Side-chain replacements in a minibinder against ribosomal protein uL16

The starting design was a 66-residue helical minibinder with no well-defined predicted position on its target, the eukaryotic large ribosomal subunit protein uL16. All structures and effects on binding described here were computed, not measured.

Target: MARRPARCYRYCKNKPYPKSRYNRAVPDAKIRIYDLGRKKATVDEFPLCIHLVSNELEQLSSEALEAARICANKYITKVSGRDSFHLRVRVHPFHVLRINKMLSCAGADRLQQGMRGAWGKPHGLAARVSIGQIIMSARTKDSNKDVVIEGLRRARYKFPGQQKIIISKKWGFTPLNRDEYIAKKTNGEVIDDGAYVKFLSRKGNLEANLQQFPNYQYSA

Starting design: SPLQYRRLQDIGMSSEKAFHVWEFIEDQDMLGFSKEEKVELIEEQKDYYGLSDDEVEEVKEIALSN

This is the structural model for those sequences.
């Protein structure tokens, strides 16, 4: 069956409509891989974080997300190498797109179907995005900034509407600004956990917590 | 917010799992899902995120605490 153009589903005309026990037979998303590049690089290796941010209230198809992911990954890998970055798609196509079968019938059947066929069947999947929502992110070394920006700029052509490329205040893929990250790391309140960070827990056994955070500057 | 991320870690999630679940919660808020829709989506996607039954209830509490 021929696919309808993505422009038919660009705008959020309907309420959010996720897959559920009441909404079955949803096709699989085209995009299945969300992390690319050197995904296992430690948090300290890639301090720079750059976002592709939506400037529209719109829907992005799972196909567009995959195309953008492939586009950005291909460019950055070509220029800087596969191990120079970690690229992540930050939105998930949970919204179910529907097709109204009423328009596929000809002649007299169209009149009768108008009363019964208002509710279409699942056709595809899209991510609903708002203004300011992050679509894709990359963490990398500061020296690789311009290459990553260009990769995300190229990925932008795979989406309708406008997107902005923004340099994050955060350290890599952490919820901490750079100065906060450095301070908490120096104080021993955070430790590396692969590409992410682990915070000192306020709960549990004090001795066990101090063993996991050996550099934490504890004072009674 | 860093608080939600930290709460997910505090209930025992690995840092990678906590970050992915935190993104999922943030997306639900950004997309304007109702409380009922949030509960349904969490139940539907629990296996994708590898959530135990106890984790599902904690994620619901965090997601509904706006």
């Amino acid at each position: 069956m021929a696919r309808r153009p993505a422009r038919c589903y660009r705008y959020c005309k309907n309420k959010p409509y996720p897959k559920s026990r009441y909404n079955r037979a949803v096709p699989d998303a085209k995009i299945r891989i969300y992390d690319l590049g050197r995904k296992k690089a430690t948090v300290d290796e890639f301090p720079l974080c750059i976002h592709l941010v939506s400037n529209e209230l719109e829907q992005l198809s799972s196909e567009a997300l995959e195309a953008a992911r492939i586009c950005a990954n291909k460019y950055i890998t070509k220029v800087s190498g596969r191990d120079s970055f970690h690229l992540r798609v930050r939105v998930h196509p949970f919204h179910v797109l529907r097709i109204n079968k009423m328009l596929s019938c000809a002649g007299a059947d169209r009149l009768q179907q108008g009363m019964r066929g208002a509710w279409g069947k699942p056709h595809g999947l899209a991510a609903r995005v708002s203004i300011g929502q992050i679509i894709m992110s990359a963490r990398t070394k500061d020296s690789n900034k311009d290459v990553v920006i260009e990769g995300l700029r190229r990925a932008r052509y795979k989406f309708p509407g406008q997107q902005k490329i923004i340099i994050s205040k955060k350290w890599g893929f952490t919820p901490l600004n750079r100065d906060e990250y450095i301070a908490k790391k120096t104080n021993g309140e955070v430790i590396d956990d692969g590409a992410y960070v682990k915070f000192l827990s306020r709960k549990g056994n004090l001795e066990a917590n101090l063993q996991q955070f050996p550099n934490y500057q504890y004072s009674a | 917010s860093p608080l939600q991320y930290r709460r997910l870690q505090d209930i025992g999630m690995s840092s990678e799992k906590a970050f992915h679940v935190w993104e999922f919660i943030e997306d639900q808020d950004m997309l304007g899902f109702s409380k009922e829709e949030k509960v349904e989506l969490i139940e539907e996607q629990k296996d994708y995120y590898g959530l135990s039954d106890d984790e599902v209830e904690e994620v619901k509490e965090i997601a509904l605490s706006n």

Each mutant was made from the best design so far and compared with it. Replacements always refer to the binder.

Mutant 1. The replacements were S to D at position 1, in the terminal loop, and E to A at position 44, in helix 3. Neither original residue had a definable contact. With both applied, predicted binding rose sharply. A44 lay against target P18, while D1 found no lasting partner. A small nonpolar side chain may suit the proline ring better than a carboxylate, although the two effects were not separated. Both replacements were carried forward.

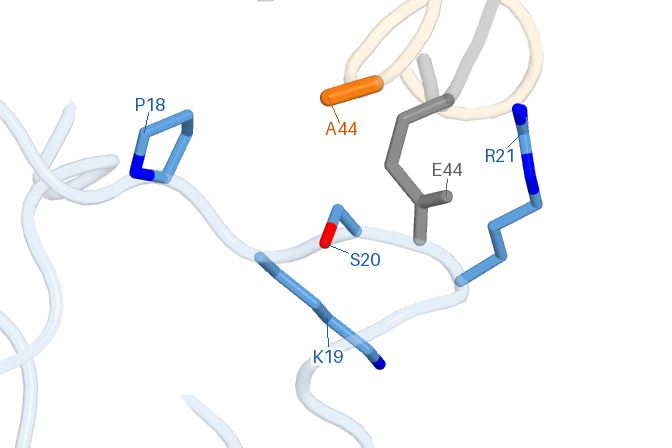
E to A at position 44 near target P18, K19, S20 and R21, with the old side chain gray, the new one orange and target residues blue. Throughout, dashed lines are the polar contacts of just the one model drawn; the text goes by what most predictions agree on, which may be fewer bonds.

Mutant 2. The replacement was Q to H at position 45, in helix 3, where the glutamine rested on target F94. The predicted direction of binding was steeply downward. The binder no longer had a well-defined position, so no contacts were available to explain the loss. The glutamine stayed.

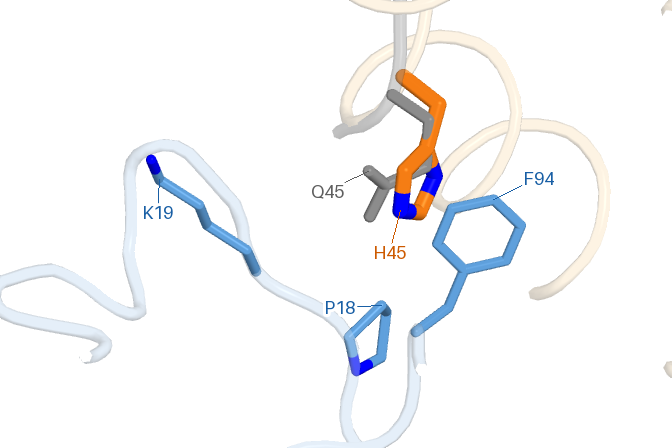
Q to H at position 45, with target P18, K19 and F94.

Mutant 3. The replacements were R to Y at position 6 (helix 1) and E to R at position 23 (helix 2). R6 had touched target F199 and R202 and hydrogen-bonded to the L200 backbone; E23 had formed salt bridges with target R88 and R90. Relative to the best design so far, the pair greatly weakened the predicted association. No clear placement survived. Charge reversal beside two arginines was a likely cause, though Y6 may have contributed. Neither was kept.

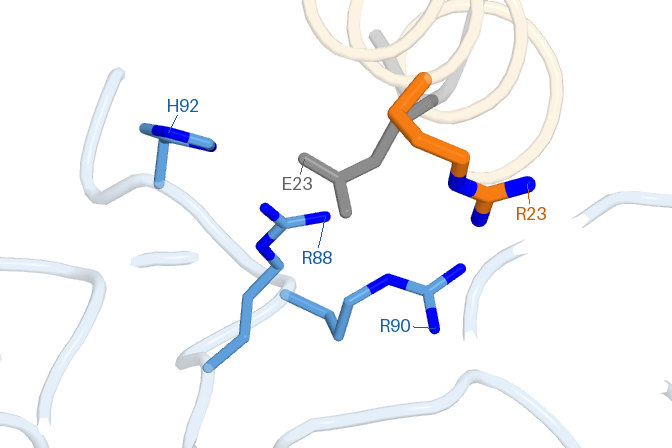
E to R at position 23, with target R88, R90 and H92.

Mutant 4. The replacement was H to I at position 20, in helix 2. The histidine had lain against target R88 and hydrogen-bonded to it. The modelled interface afterward was plausibly much less stable, and the binder's position became uncertain. An isoleucine side chain cannot hydrogen-bond and probably made a poor neighbor for the arginine. H20 was retained.

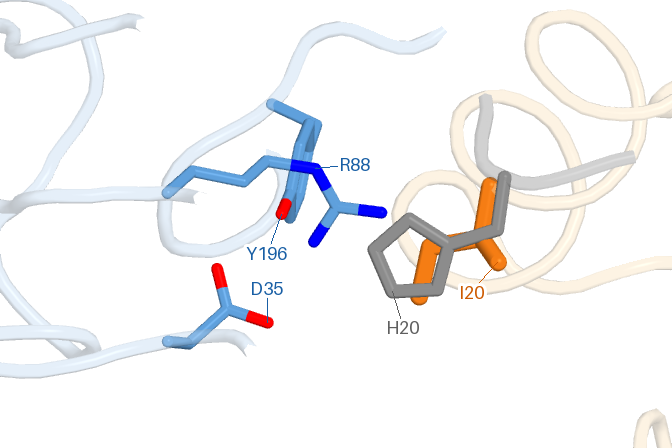
H to I at position 20, with target D35, R88 and Y196.

Mutant 5. The replacements were P to N at position 2 (helix 1) and S to R at position 15 (helix 2). P2 had touched target P175, and S15 had hydrogen-bonded to target D193 and the V197 backbone. The pair was predicted to be strongly unfavorable and left no reliable pose. Arginine may have been too large for the serine's closely bonded site, but its effect was not separated from that of N2. Both were discarded.

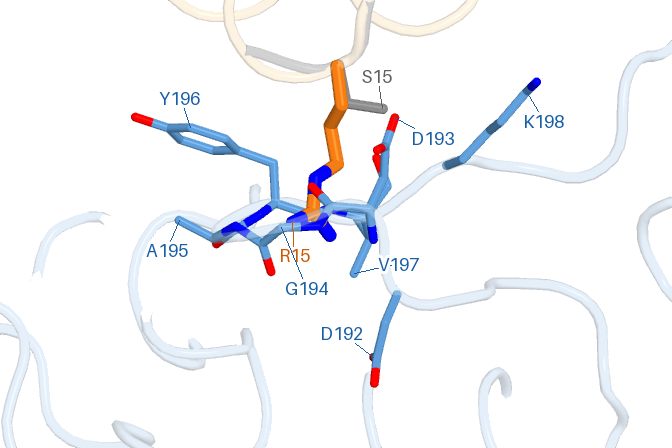
S to R at position 15, with the mutant laid onto the earlier design's pose beside target residues D192 through K198.

Mutant 6. The replacement was P to D at position 2, again removing the proline that touched target P175. Under this replacement, predicted affinity went up. D2 kept the same contact, which left the gain unexplained, although aspartate generally suits the positively polarized start of a helix. D2 was carried forward.

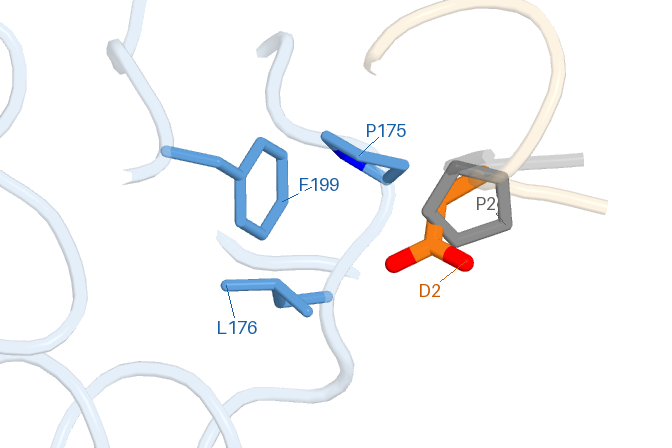
P to D at position 2, with target P175, L176 and F199.

Mutant 7. The replacements were F to R at position 33, in a loop, and Q to H at position 45. F33 had touched target P16, and Q45 target F94. When both were applied, predicted binding increased. R33 hydrogen-bonded to target S130, and H45 lay against target H92 and F94. Elsewhere, binder D2 and R6 gained salt bridges with target K184 and E189, respectively, while binder F24 left target F94. Because H45 had fared badly in mutant 2, its effect apparently depended on context, perhaps on R33 or D2. Both replacements were carried forward.

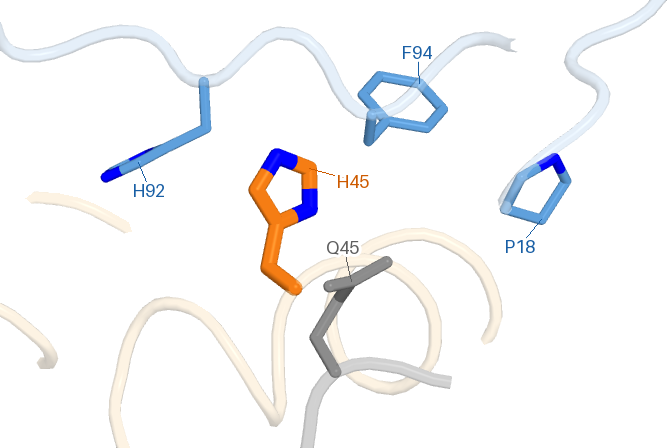
Q to H at position 45, with target P18, H92 and F94.

Mutant 8. The replacement was E to S at position 16, in helix 2. The glutamate had rested on target Y196, close to the like charge of target D35. The computed trend in binding was sharply downward. S16 still touched Y196, but binder H20, L41 and A44 lost contacts. The longer side chain may have helped seat the binder, outweighing any repulsion. E16 stayed.

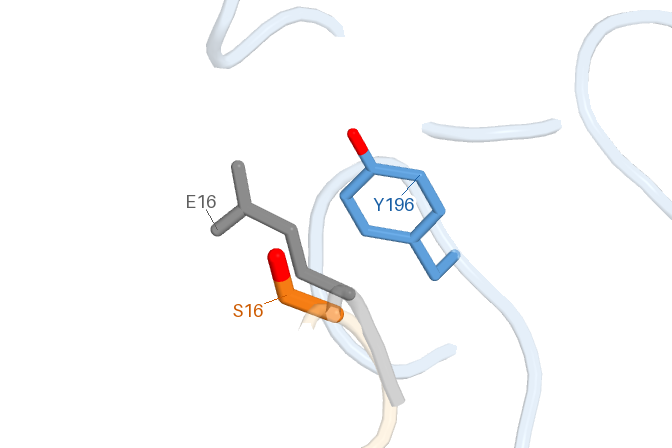
E to S at position 16, with target Y196.

Mutant 9. The replacement was A to Y at position 44, where the alanine now touched target P18 and F94. Compared with the best design so far, it greatly weakened the modelled association. Y44 kept both contacts and reached target P16, but binder L41 left target F94 and binder Y49 left target H92. The bulky ring probably held helix 3 away from its partners. A44 was retained.

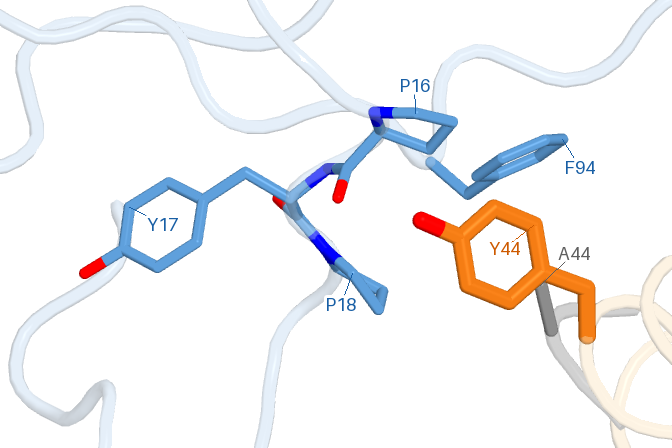
A to Y at position 44, with target P16, Y17, P18 and F94.

Mutant 10. The replacement was D to M at position 27, in helix 2, where the aspartate formed a salt bridge with target R90. The resulting interface was predicted to be far less stable. M27 touched target G132, and the binder shifted, making new polar contacts but losing those of binder D2 with target K184 and binder F19 with target P175. The short carboxylate had probably helped hold helix 2 in register, and it was kept.

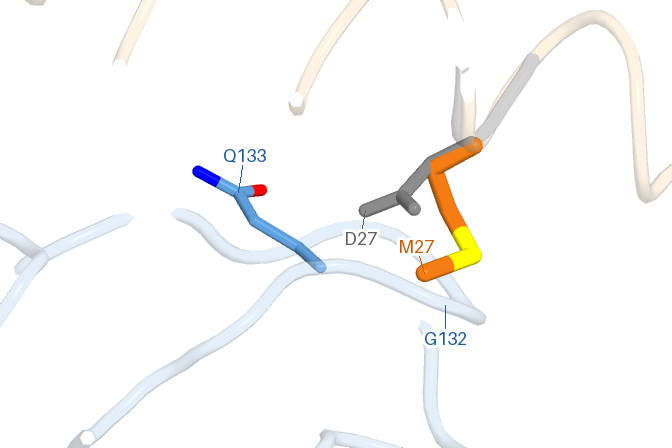
D to M at position 27, with the old binder laid onto the new pose beside target G132 and Q133.

Mutant 11. The replacements were D to R at position 2 and L to M at position 31 (helix 2). D2 had touched target P175, L176 and F199 and paired with K184; L31 had touched target S130 and Q133. The predicted effect was highly unfavorable. R2 paired with target E180 but placed a positive charge near K184, whereas M31 kept the leucine's partners. Charge reversal was therefore the likelier, though unproven, cause. Neither was kept.

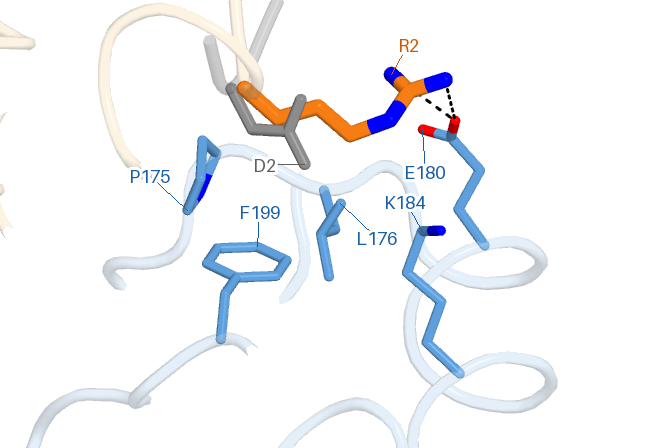
D to R at position 2, with target P175, L176, E180, K184 and F199.

Mutant 12. The replacements were F to M at position 19 (helix 2) and L to F at position 31. F19 had spanned target F173, T174, P175 and Y196, and L31 had touched target S130 and Q133. Under these replacements, expected affinity fell steeply. M19 reached only Y196, and F31 had no consistent partner. Lost packing at either site could have been responsible. Both were discarded.

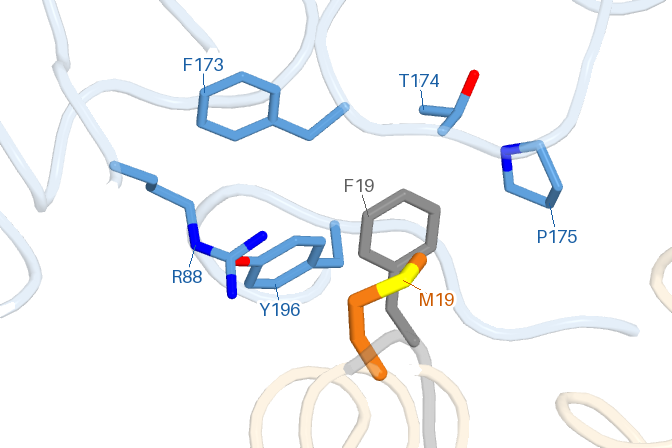
F to M at position 19, with target R88, F173, T174, P175 and Y196.

Mutant 13. The replacement was R to K at position 6. The arginine had rested on target F199 and paired with E189, near the positive K184 and R202. With lysine in place, predicted binding stayed about flat. K6 kept the F199 contact but lacked the salt bridge and was no longer close to R202. The bridge may have been dispensable, or its loss offset by reduced repulsion. R6 stayed.

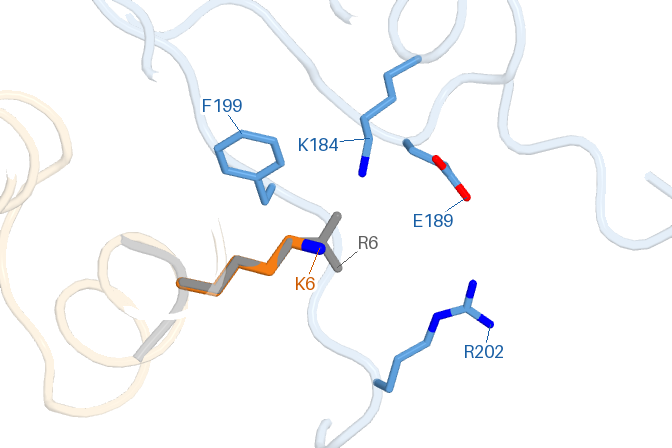
R to K at position 6, with target K184, E189, F199 and R202.

Mutant 14. The replacements were D to E at position 1 and Y to F at position 49 (helix 3). D1 had only grazed target K170 and P175, and Y49 had rested on target H92. The predicted direction was downward. E1 had no stable contact and F49 kept H92, while binder D2 lost target L176 and K184. A disturbed start of helix 1 was one possible cause, but the missing hydroxyl was not excluded. Neither was kept.

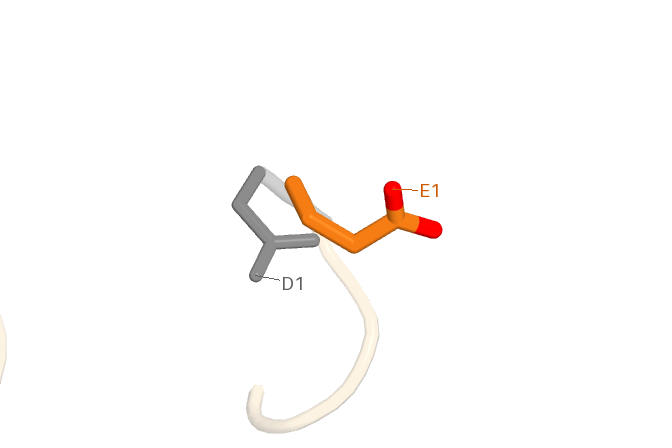
D to E at position 1, with no target residue close enough to be drawn.

Mutant 15. The replacement was F to H at position 19, whose ring covered target F173, T174, P175 and Y196. Relative to the best design so far, it left the predicted association essentially unaltered. H19 touched F173 and Y196 and hydrogen-bonded to the F173 backbone, although helix 1 lost some contacts. A flat ring with a new polar bond apparently compensated for reduced packing. F19 was retained.

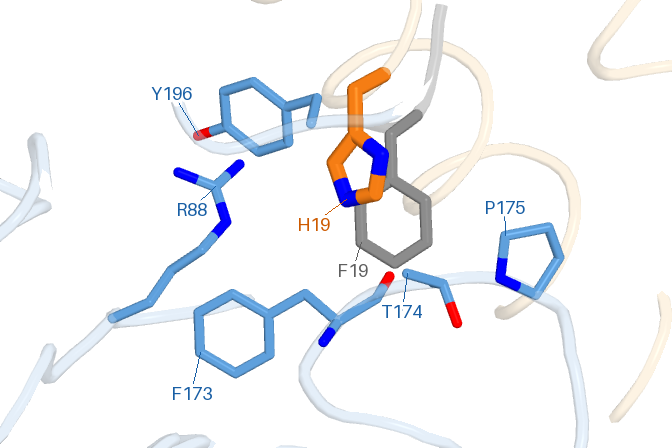
F to H at position 19, with target R88, F173, T174, P175 and Y196.

Mutant 16. The replacements were F to V at position 19 and D to E at position 27. F19 had covered the target patch from F173 to P175 along with Y196, and D27 had paired with target R90. The modelled interface was plausibly much less stable. V19 reached only Y196, E27 merely brushed target R90 and Q133, and binder D2 and R6 lost their salt bridges. Either the missing ring or the longer acid could have accounted for this. Both were discarded.

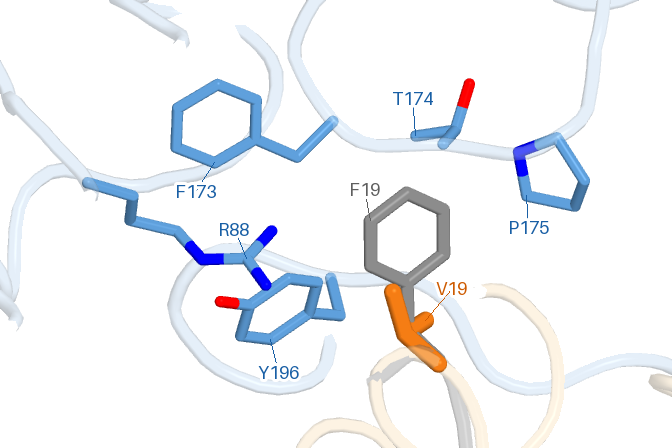
F to V at position 19, with target R88, F173, T174, P175 and Y196.

Mutant 17. The replacement was D to E at position 27 alone, again removing the aspartate paired with target R90. It was computed to be strongly unfavorable. E27 touched target Q133 and hydrogen-bonded to the I134 backbone instead of pairing with R90. Charge alone was apparently insufficient, since one extra methylene redirected the carboxylate. This replacement could by itself have explained mutant 16. D27 stayed.

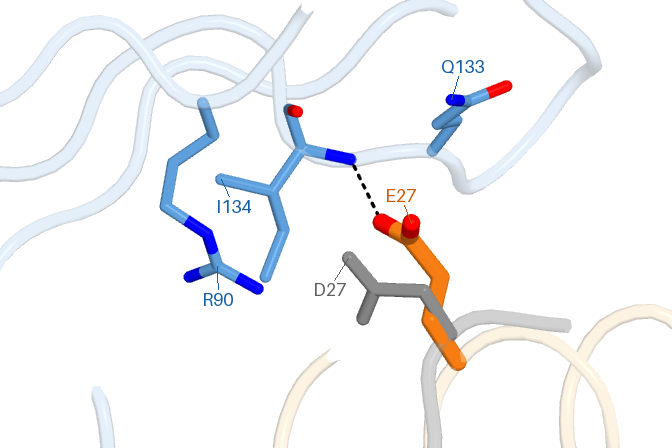
D to E at position 27, with target R90, Q133 and I134.

Mutant 18. The replacements were E to H at position 23 and Y to R at position 49. E23 had bridged target R88 and R90, and Y49 had touched target H92. Under this pair, predicted affinity dropped sharply. H23 hydrogen-bonded to R90 and R49 to H92, but the salt bridges at binder positions 2, 6 and 23 disappeared. As in mutant 3, losing the acid was a plausible cause but was not isolated. Neither was kept.

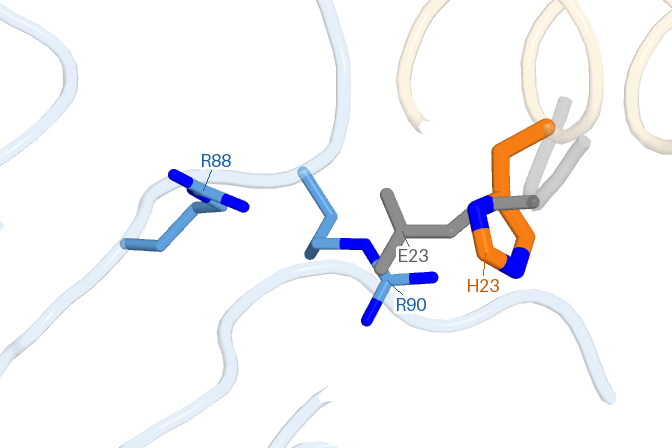
E to H at position 23, with target R88 and R90.

The best design overall was mutant 7, which differed from the start at D1, D2, R33, A44 and H45. It had a confidently modelled interface and was predicted to bind far better than the starting design.

Final design: DDLQYRRLQDIGMSSEKAFHVWEFIEDQDMLGRSKEEKVELIEAHKDYYGLSDDEVEEVKEIALSN

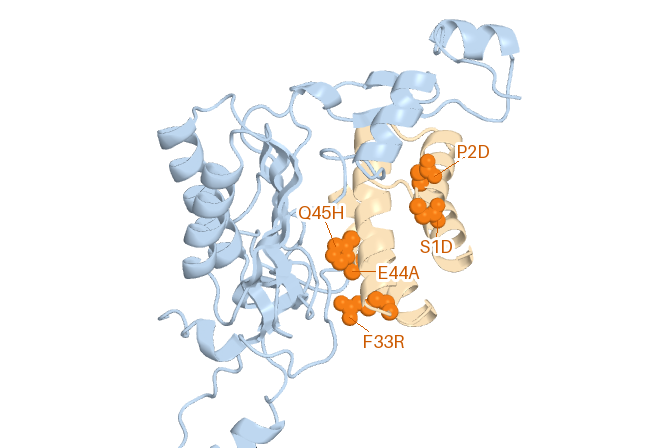
The whole final complex, with the target pale blue, the binder pale orange and side chains that differ from the start as orange spheres.

The predictions favored a helix 2 that met target R88 and R90 with polar side chains: histidine at position 20, glutamate at 23 and specifically aspartate at 27. Beside target Y196, they favored glutamate over serine at 16 and a flat ring, phenylalanine or histidine, at 19. S15 bonded to target D193 and V197, while L31 and R33 met target S130.

In helix 1, the predictions favored aspartate at position 2, near target K184, and accepted arginine or lysine at 6, against target F199. Y5 and Q9, which were never varied, bonded to the backbone of the target strand containing V197. Helix 3 covered target P18, H92 and F94 with L41, a small residue at 44 and rings at 45, 48 and 49, although H45 was tolerated only alongside D2 and R33.

The predictions argued against bulk at position 44, isoleucine at 20, serine at 16 and longer side chains at 27. Less directly, because the evidence came from paired replacements, they also disfavored arginine at 2 or 15, loss of the acid at 23 and loss of the ring at 19.